Researcher: The target is a DUF1877 domain-containing protein, with this sequence: MGMYAMYQEVKEEDFKKLLESDDFFETIEELEEKDGTELCDIDKMWDALHFLINGLSAIHGTPEDNLLSEFIIGSENFNDEAEEFARYIPTEKVIEISKKLNEINFQDYLKDFDMTNFAENGIYPDIWDYEEEREEIMEELSEHFETLKEFYNKVAENKNIVVVTIG

The starting minibinder is: DDDDDDVSPFLRKVLEKFAESLEEAVEEAAEDGDEEEVEEVIFSYLSIFFPFLNLLLREREEEEERRRR

The predicted pose of the binder on its target:
Amino acid sequence: MGMYAMYQEVKEEDFKKLLESDDFFETIEELEEKDGTELCDIDKMWDALHFLINGLSAIHGTPEDNLLSEFIIGSENFNDEAEEFARYIPTEKVIEISKKLNEINFQDYLKDFDMTNFAENGIYPDIWDYEEEREEIMEELSEHFETLKEFYNKVAENKNIVVVTIG
Amino acid sequence: DDDDDDVSPFLRKVLEKFAESLEEAVEEAAEDGDEEEVEEVIFSYLSIFFPFLNLLLREREEEEERRRR
Repeated sequence: MGMYAMYQEVKEEDFKKLLESDDFFETIEELEEKDGTELCDIDKMWDALHFLINGLSAIHGTPEDNLLSEFIIGSENFNDEAEEFARYIPTEKVIEISKKLNEINFQDYLKDFDMTNFAENGIYPDIWDYEEEREEIMEELSEHFETLKEFYNKVAENKNIVVVTIG
Repeated sequence: DDDDDDVSPFLRKVLEKFAESLEEAVEEAAEDGDEEEVEEVIFSYLSIFFPFLNLLLREREEEEERRRR
């Protein structure tokens, strides 16, 4: 199937439930079904987006204190032993990320889009030899960036937490 | 360039790039910090990488079973 990145707005009172939960992913699913919070899905394209912006795969290394990495893979670990990827972003960083994303010009990054370079760097998903799909991939990356930027803008306005799950 | 059926070309590339990235980060941490900083970098990189490695391995196994079933 694939590894999908999900971004979920979580209110602070509900975040306590996650920290105290015996079954993290069951609790996440329950919170997801509640009304009044934002949800964003950028499909499998999280590593491609990360590499395009940062020049590094999220899987291969993550620079600390880099908002342009953190908005894709989160900034904080949960204090657990889960083997699946889940991280979060506290409210103050969500606000900083929102400001940062509104300042960048995503089209400048697309000018350097090179599928051979993505393949050589082992970027998930392994689709980089389908050159005829270049334009569709670029459009998809643009749409996901805009959707994720709008998600962060809404969550920052609400002053809530973001939970990132990839799986 | 011996092909090894145990590890896909993509997964091999991921492992190679992770090892390169970790080595560079360790060298940088050693230059700027003490042994504790190096250990923190290693732990940080592994804690991010291992979940993705597990997912990649699971994805490949599921795809092969689906094609055979």

Modeller: All structures and binding effects here are computed predictions, not measurements.

Researcher: Binder Phe52, in helix 3, packs against target Trp46, Ile59, Phe85 and Ile166. Does the Phe52Leu variant lose predicted affinity?

Modeller: No, it gains predicted affinity and becomes the incumbent. Leucine keeps the same partners, while binder Ser47 gains a hydrogen bond to target Asn77 and binder Leu55 reaches target Ile166. A smaller hydrophobic side chain may let the helix settle more comfortably.

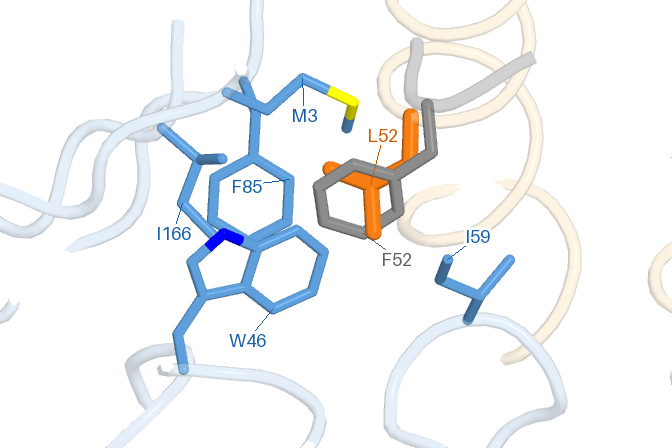
Phe52Leu among target Met3, Trp46, Ile59, Phe85 and Ile166, with the old side chain gray, the new one orange and target residues blue. In every panel, a dashed line is a polar contact in that particular model; the text follows the consensus of the predictions, so the two can differ.

Researcher: Binder Asn54 in helix 3 grazes target Glu83, and Arg69 at the tail has no lasting contact. Is Asn54Arg/Arg69Gln predicted to bind tighter, looser or the same?

Modeller: Tighter, in the prediction, and both changes carry forward. Arg54 hydrogen-bonds to the backbone of target Glu83, while Gln69 stays free. A long, positive side chain plausibly suits that acidic loop, though the changes are not separated.

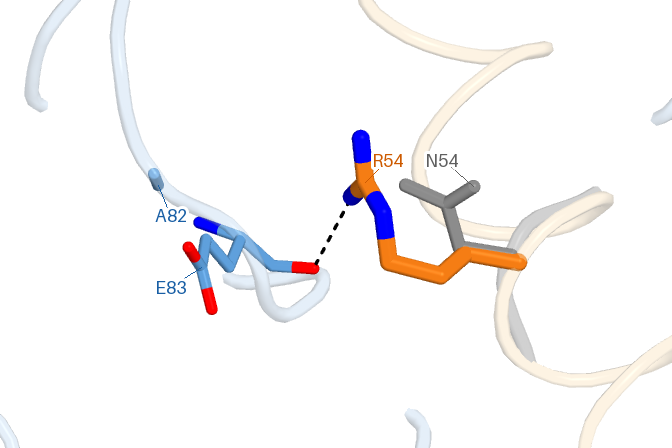
Asn54Arg beside target Ala82 and Glu83.

Researcher: In binder helix 2, Lys17 lies against target His60 and Asn121, and Phe18 against His60. In helix 3, Phe49 meets target Ile59 and Pro51 meets Phe85. Does Lys17Arg/Phe18Ala/Phe49Met/Pro51Ala help, hurt or do neither?

Modeller: It hurts predicted binding badly, so the incumbent stays. No reliable bound arrangement emerges. Removing two aromatic rings and a proline may disturb both helices, but no single change can be blamed.

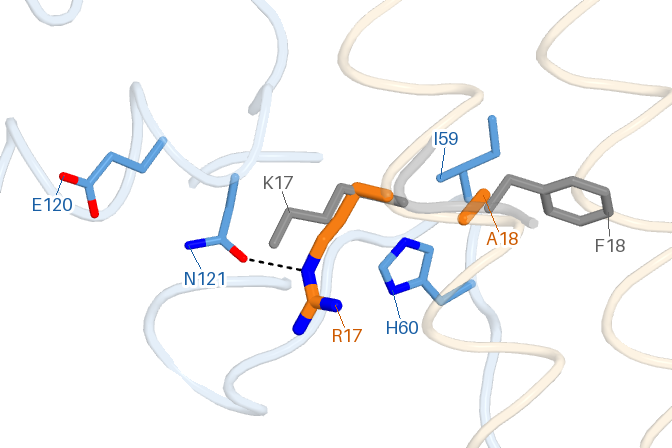
Lys17Arg and Phe18Ala with target Ile59, His60, Glu120 and Asn121.

Researcher: Lys17Leu/Phe18Ile/Phe49Trp/Glu59Lys revisits the binder positions touching target His60, Asn121 and Ile59, and also replaces Glu59, which hydrogen-bonds to target Tyr124. Is predicted affinity lost?

Modeller: Yes, predicted affinity falls sharply, and the variant is dropped. Its placement on the target is uncertain. Lysine cannot accept a hydrogen bond as glutamate does, but the other changes could matter as much.

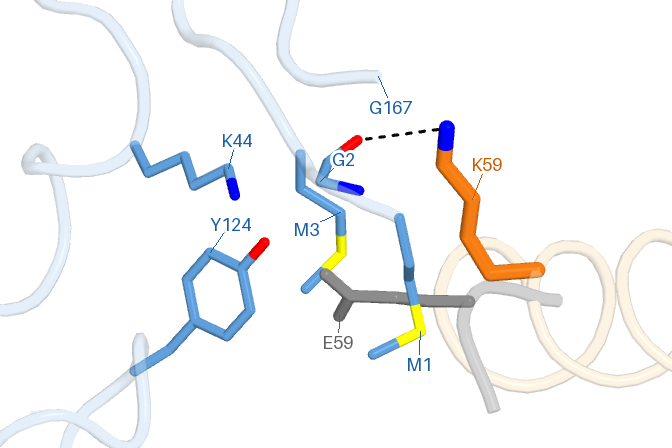
Glu59Lys with target Met1, Gly2, Met3, Lys44, Tyr124 and Gly167.

Researcher: Leu15Ile/Glu16Ser/Phe50Leu/Arg60Asp changes two positions each in binder helices 2 and 3, none in steady contact with the target. Tighter, looser or the same?

Modeller: Predicted binding is tighter, making this the incumbent. The new residues make no steady contacts either, and some packing disappears: binder Lys13 with target Glu120, Leu52 with Met3, and Leu55 with Ile166. The contacts do not explain the gain.

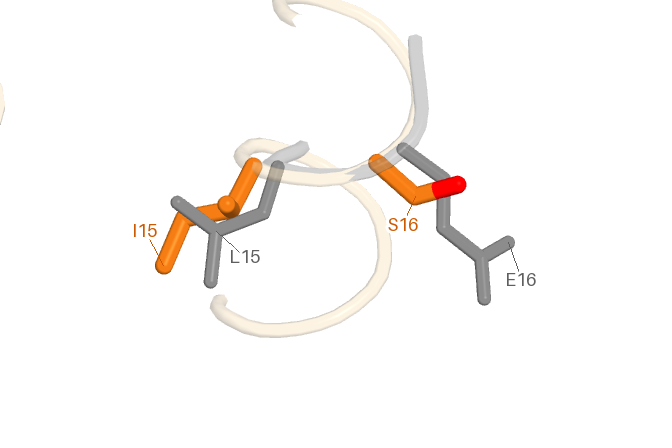
Leu15Ile and Glu16Ser, with no target residue close enough to draw.

Researcher: Binder Leu11, in helix 2, has no regular target partner. How does Leu11Val rate?

Modeller: Neutral in the prediction, so leucine stays. Valine also lacks a partner, and the shorter side chain seems tolerated.

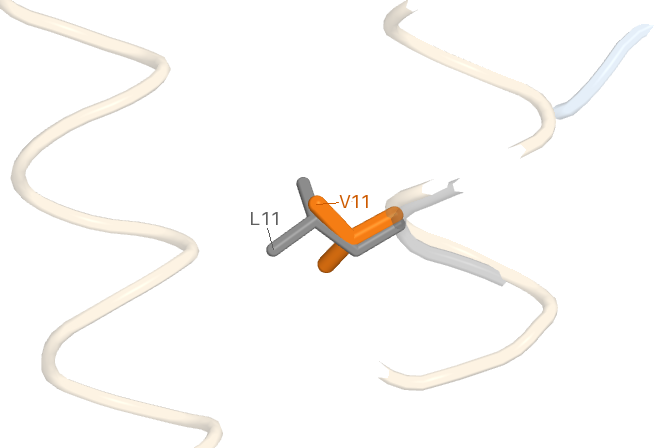
Leu11Val, with no target residue within drawing range.

Researcher: Binder Glu40, in helix 3, holds no steady target contact. Does Glu40Lys cost predicted affinity?

Modeller: No, predicted affinity is about preserved, and the incumbent stands. Lysine finds no partner, probably why reversing the charge matters little.

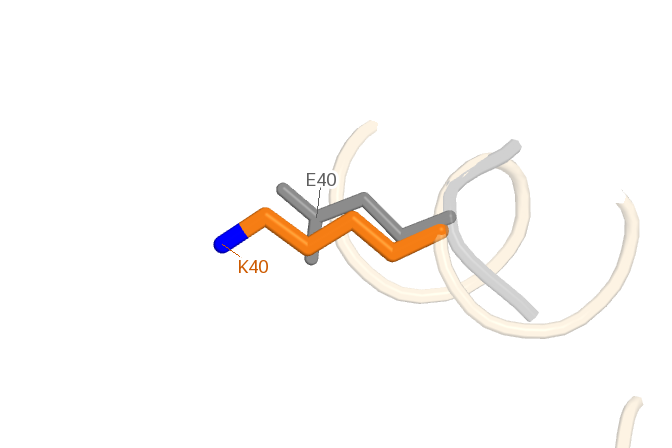
Glu40Lys, with no target residue near enough to show.

Researcher: Binder Glu23 in helix 2 and Glu65 in helix 3 make no lasting target contacts. What is the verdict on Glu23Ala/Glu65Arg?

Modeller: Predicted binding is much the same, and neither change is kept. Neither new residue engages the target, so these acidic groups appear dispensable.

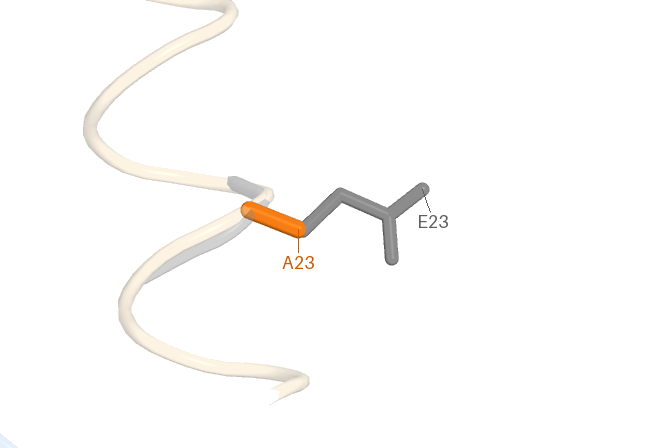
Glu23Ala, with no target residue close enough to appear.

Researcher: Binder Glu24 in helix 2 and Asp34 in a loop also lack steady partners. Does Glu24Ala/Asp34Ser help or hurt, or is it neutral?

Modeller: It is predicted to be neutral, leaving the incumbent in place. Both positions remain unengaged, suggesting again that trimming negative charge outside the interface achieves little.

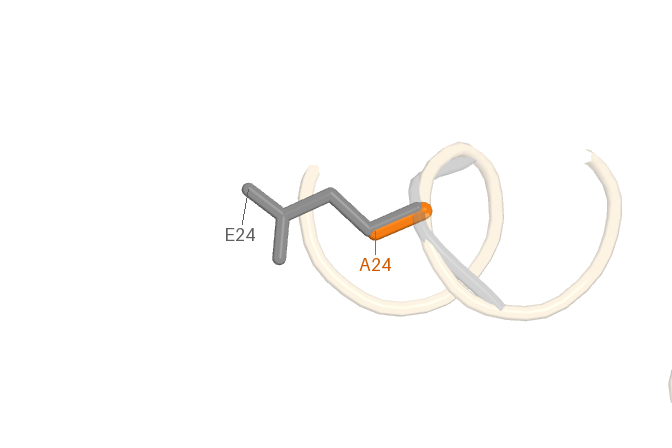
Glu24Ala, with no target residue drawn because none is near.

Researcher: Binder Phe10 in helix 2 rests on target Gly122, Ile123, Tyr124 and Asp126, and Lys17 on His60 and Asn121. In helix 3, Ile48 touches target Phe85 and Arg87, and Glu62 touches Met1. Does Phe10Tyr/Lys17Phe/Ile48Leu/Glu62Trp lose affinity?

Modeller: Yes, the predicted loss is large, and the incumbent stays. Tyr10 hydrogen-bonds to the backbone of target Tyr124 but loses Ile123. Phe17 adds target Glu120, Leu48 trades Arg87 for Thr62 and Ile73, and Trp62 keeps Met1. New contacts need not mean a better fit, and the culprit is unresolved.

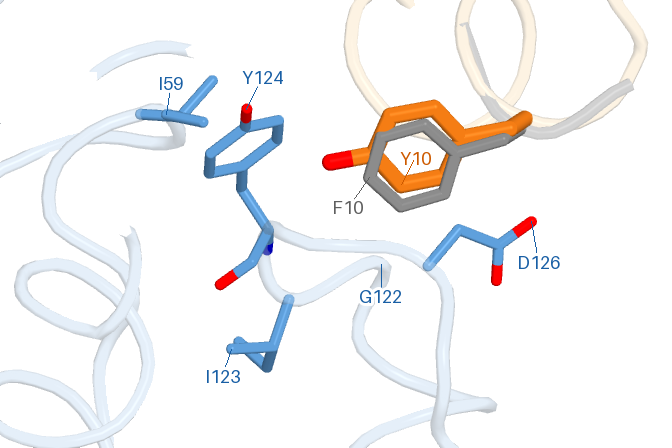
Phe10Tyr with target Ile59, Gly122, Ile123, Tyr124 and Asp126.

Researcher: Along binder helix 3, Tyr45 touches target Gly61, Pro51 touches Glu84 and Phe85, Leu56 touches Met3 and Tyr124, and Arg66 touches Met1. Is Tyr45Phe/Pro51Tyr/Leu56Glu/Arg66Met tighter, looser or the same?

Modeller: Far looser, by prediction, and it is set aside. The complex has no dependable arrangement. Bulk replacing proline or charge in a hydrophobic contact could each contribute.

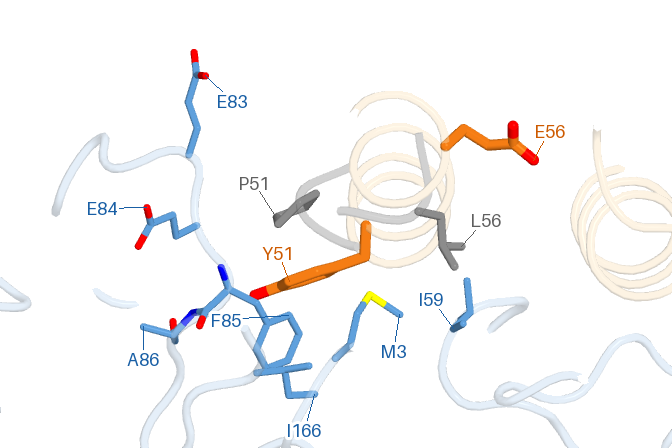
Pro51Tyr and Leu56Glu overlaid on the incumbent's pose, with target Met3, Ile59, Glu83, Glu84, Phe85, Ala86 and Ile166.

Researcher: Binder Phe18 leans on target His60, and Tyr45 on neighbouring Gly61. How would you rate Phe18Val/Tyr45Met?

Modeller: It hurts predicted binding greatly and is not kept. Val18 still touches target His60, which Met45 only brushes. Binder Ile48 gains target Ile73 and binder Arg58 forms a salt bridge with target Glu84, without rescuing it. This loop may need broad aromatic surfaces against it.

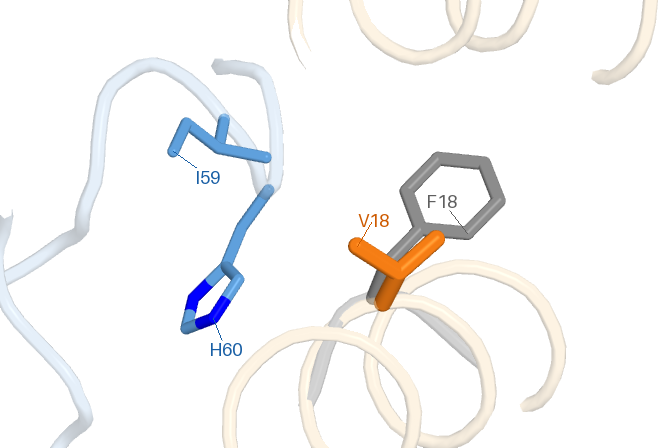
Phe18Val beside target Ile59 and His60.

Researcher: Binder Phe49 contacts target Ile59, Pro51 contacts Glu84 and Phe85, and Leu56 contacts Met3 and Tyr124. Binder Glu59 now only skims target Met1, Gly2 and Tyr124. Does Phe49Tyr/Pro51Lys/Leu56Met/Glu59Gln lose predicted affinity?

Modeller: Yes, predicted affinity drops steeply, and the incumbent holds. No trustworthy placement appears. Pro51Lys is the least conservative change and may disrupt the fit, but it is not isolated.

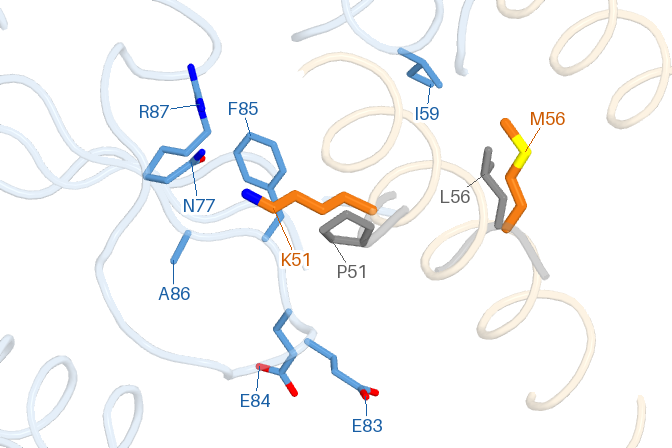
Pro51Lys and Leu56Met overlaid on the incumbent's pose, with target Ile59, Asn77, Glu83, Glu84, Phe85, Ala86 and Arg87.

Researcher: Binder Phe18 packs against target His60, and Arg54 now forms a salt bridge with target Glu83. What is the verdict on Phe18Thr/Arg54Asn?

Modeller: Much looser predicted binding, so it is discarded. Thr18 keeps target His60, but Asn54 hardly reaches Glu83. Binder Val14 gains target Gly122, while binder Glu62 loses Met1. Losing the ring and losing the salt bridge may both count.

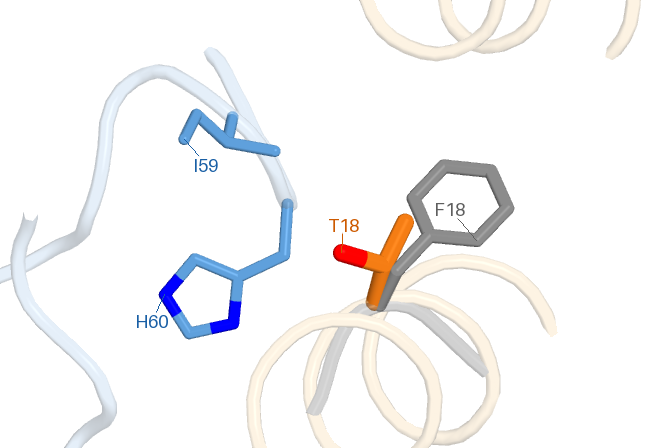
Phe18Thr beside target Ile59 and His60.

Researcher: Phe18Ser/Pro51His replaces the binder's ring against target His60 and its proline against target Glu84 and Phe85. Helpful, harmful or neutral?

Modeller: Very harmful to predicted binding, with no convincing bound arrangement, so the incumbent remains. Every variant replacing Phe18 or Pro51 fares far worse, suggesting their shapes matter, although neither is changed alone.

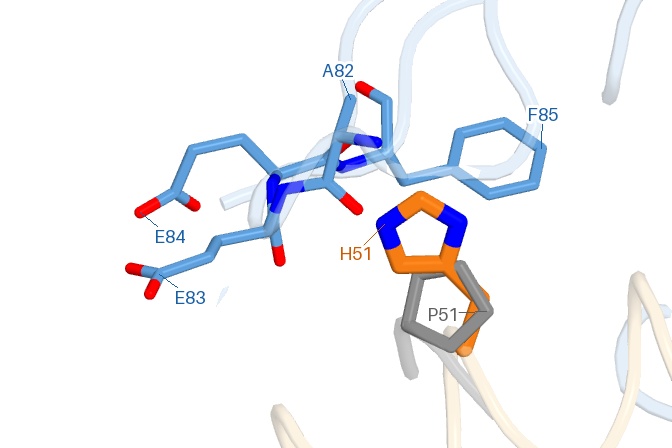
Pro51His with target Ala82, Glu83, Glu84 and Phe85.

Researcher: Binder Phe10 lies along target Gly122, Ile123, Tyr124 and Asp126. Does Phe10Trp lose predicted affinity?

Modeller: Yes, predicted affinity is lower, and phenylalanine stays. Trp10 loses target Ile123, as Tyr10 does, though binder Glu59 gains packing against target Tyr124. Larger rings seem to sit less well on this loop.

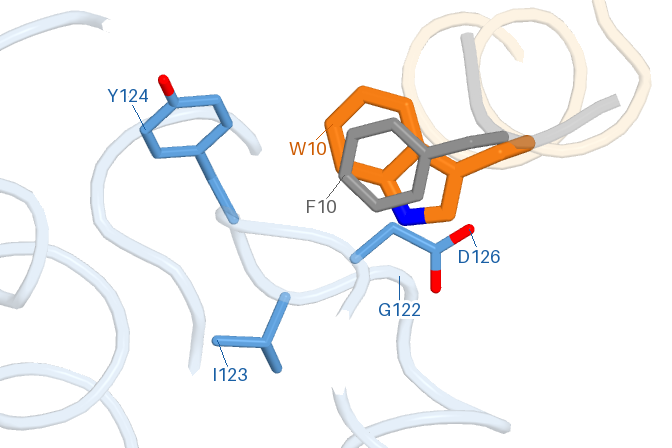
Phe10Trp with target Gly122, Ile123, Tyr124 and Asp126.

Researcher: Which design is best overall, and what does this target want?

Modeller: The best carries Leu15Ile/Glu16Ser/Phe50Leu/Phe52Leu/Asn54Arg/Arg60Asp/Arg69Gln. It is predicted to bind far better than the start, with a confidently modelled interface: DDDDDDVSPFLRKVISKFAESLEEAVEEAAEDGDEEEVEEVIFSYLSIFLPLLRLLLREDEEEEERRRQ

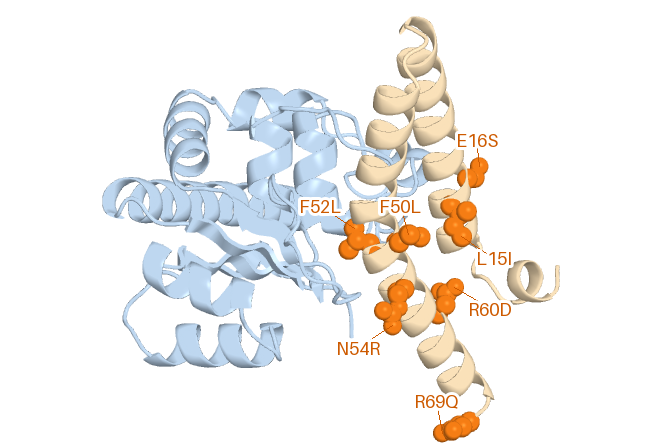
The final complex, with the target pale blue, the binder pale orange and side chains that differ from the start as orange spheres.

Modeller: The predictions favor leucine over phenylalanine at binder position 52, against target Trp46, Ile59, Phe85 and Ile166, and phenylalanine over tryptophan at position 10, along the target's Gly122 to Asp126 loop. These preferences are the clearest, since each comes from a single change.

Less directly, they favor positive Arg54 beside target Glu83, compact Pro51 against Glu84 and Phe85, and aromatic Phe18, Tyr45 and Phe49 around the target's Ile59 to Gly61 loop. Hydrophobic binder Ile48 covers target Phe85, and Leu55 and Leu56 cover Met3, while the long side chain of binder Lys17 lies on target His60 and Asn121. Binder Lys13, Ser21 and Ser47, never varied, hydrogen-bond to target Ala119, His60 and Asn77 respectively.

The predictions argue against enlarging Phe10, shrinking Phe18, replacing Pro51 or changing several contact residues together. Altering charge outside the interface mostly does little, although one set of changes without direct contacts does improve predicted binding.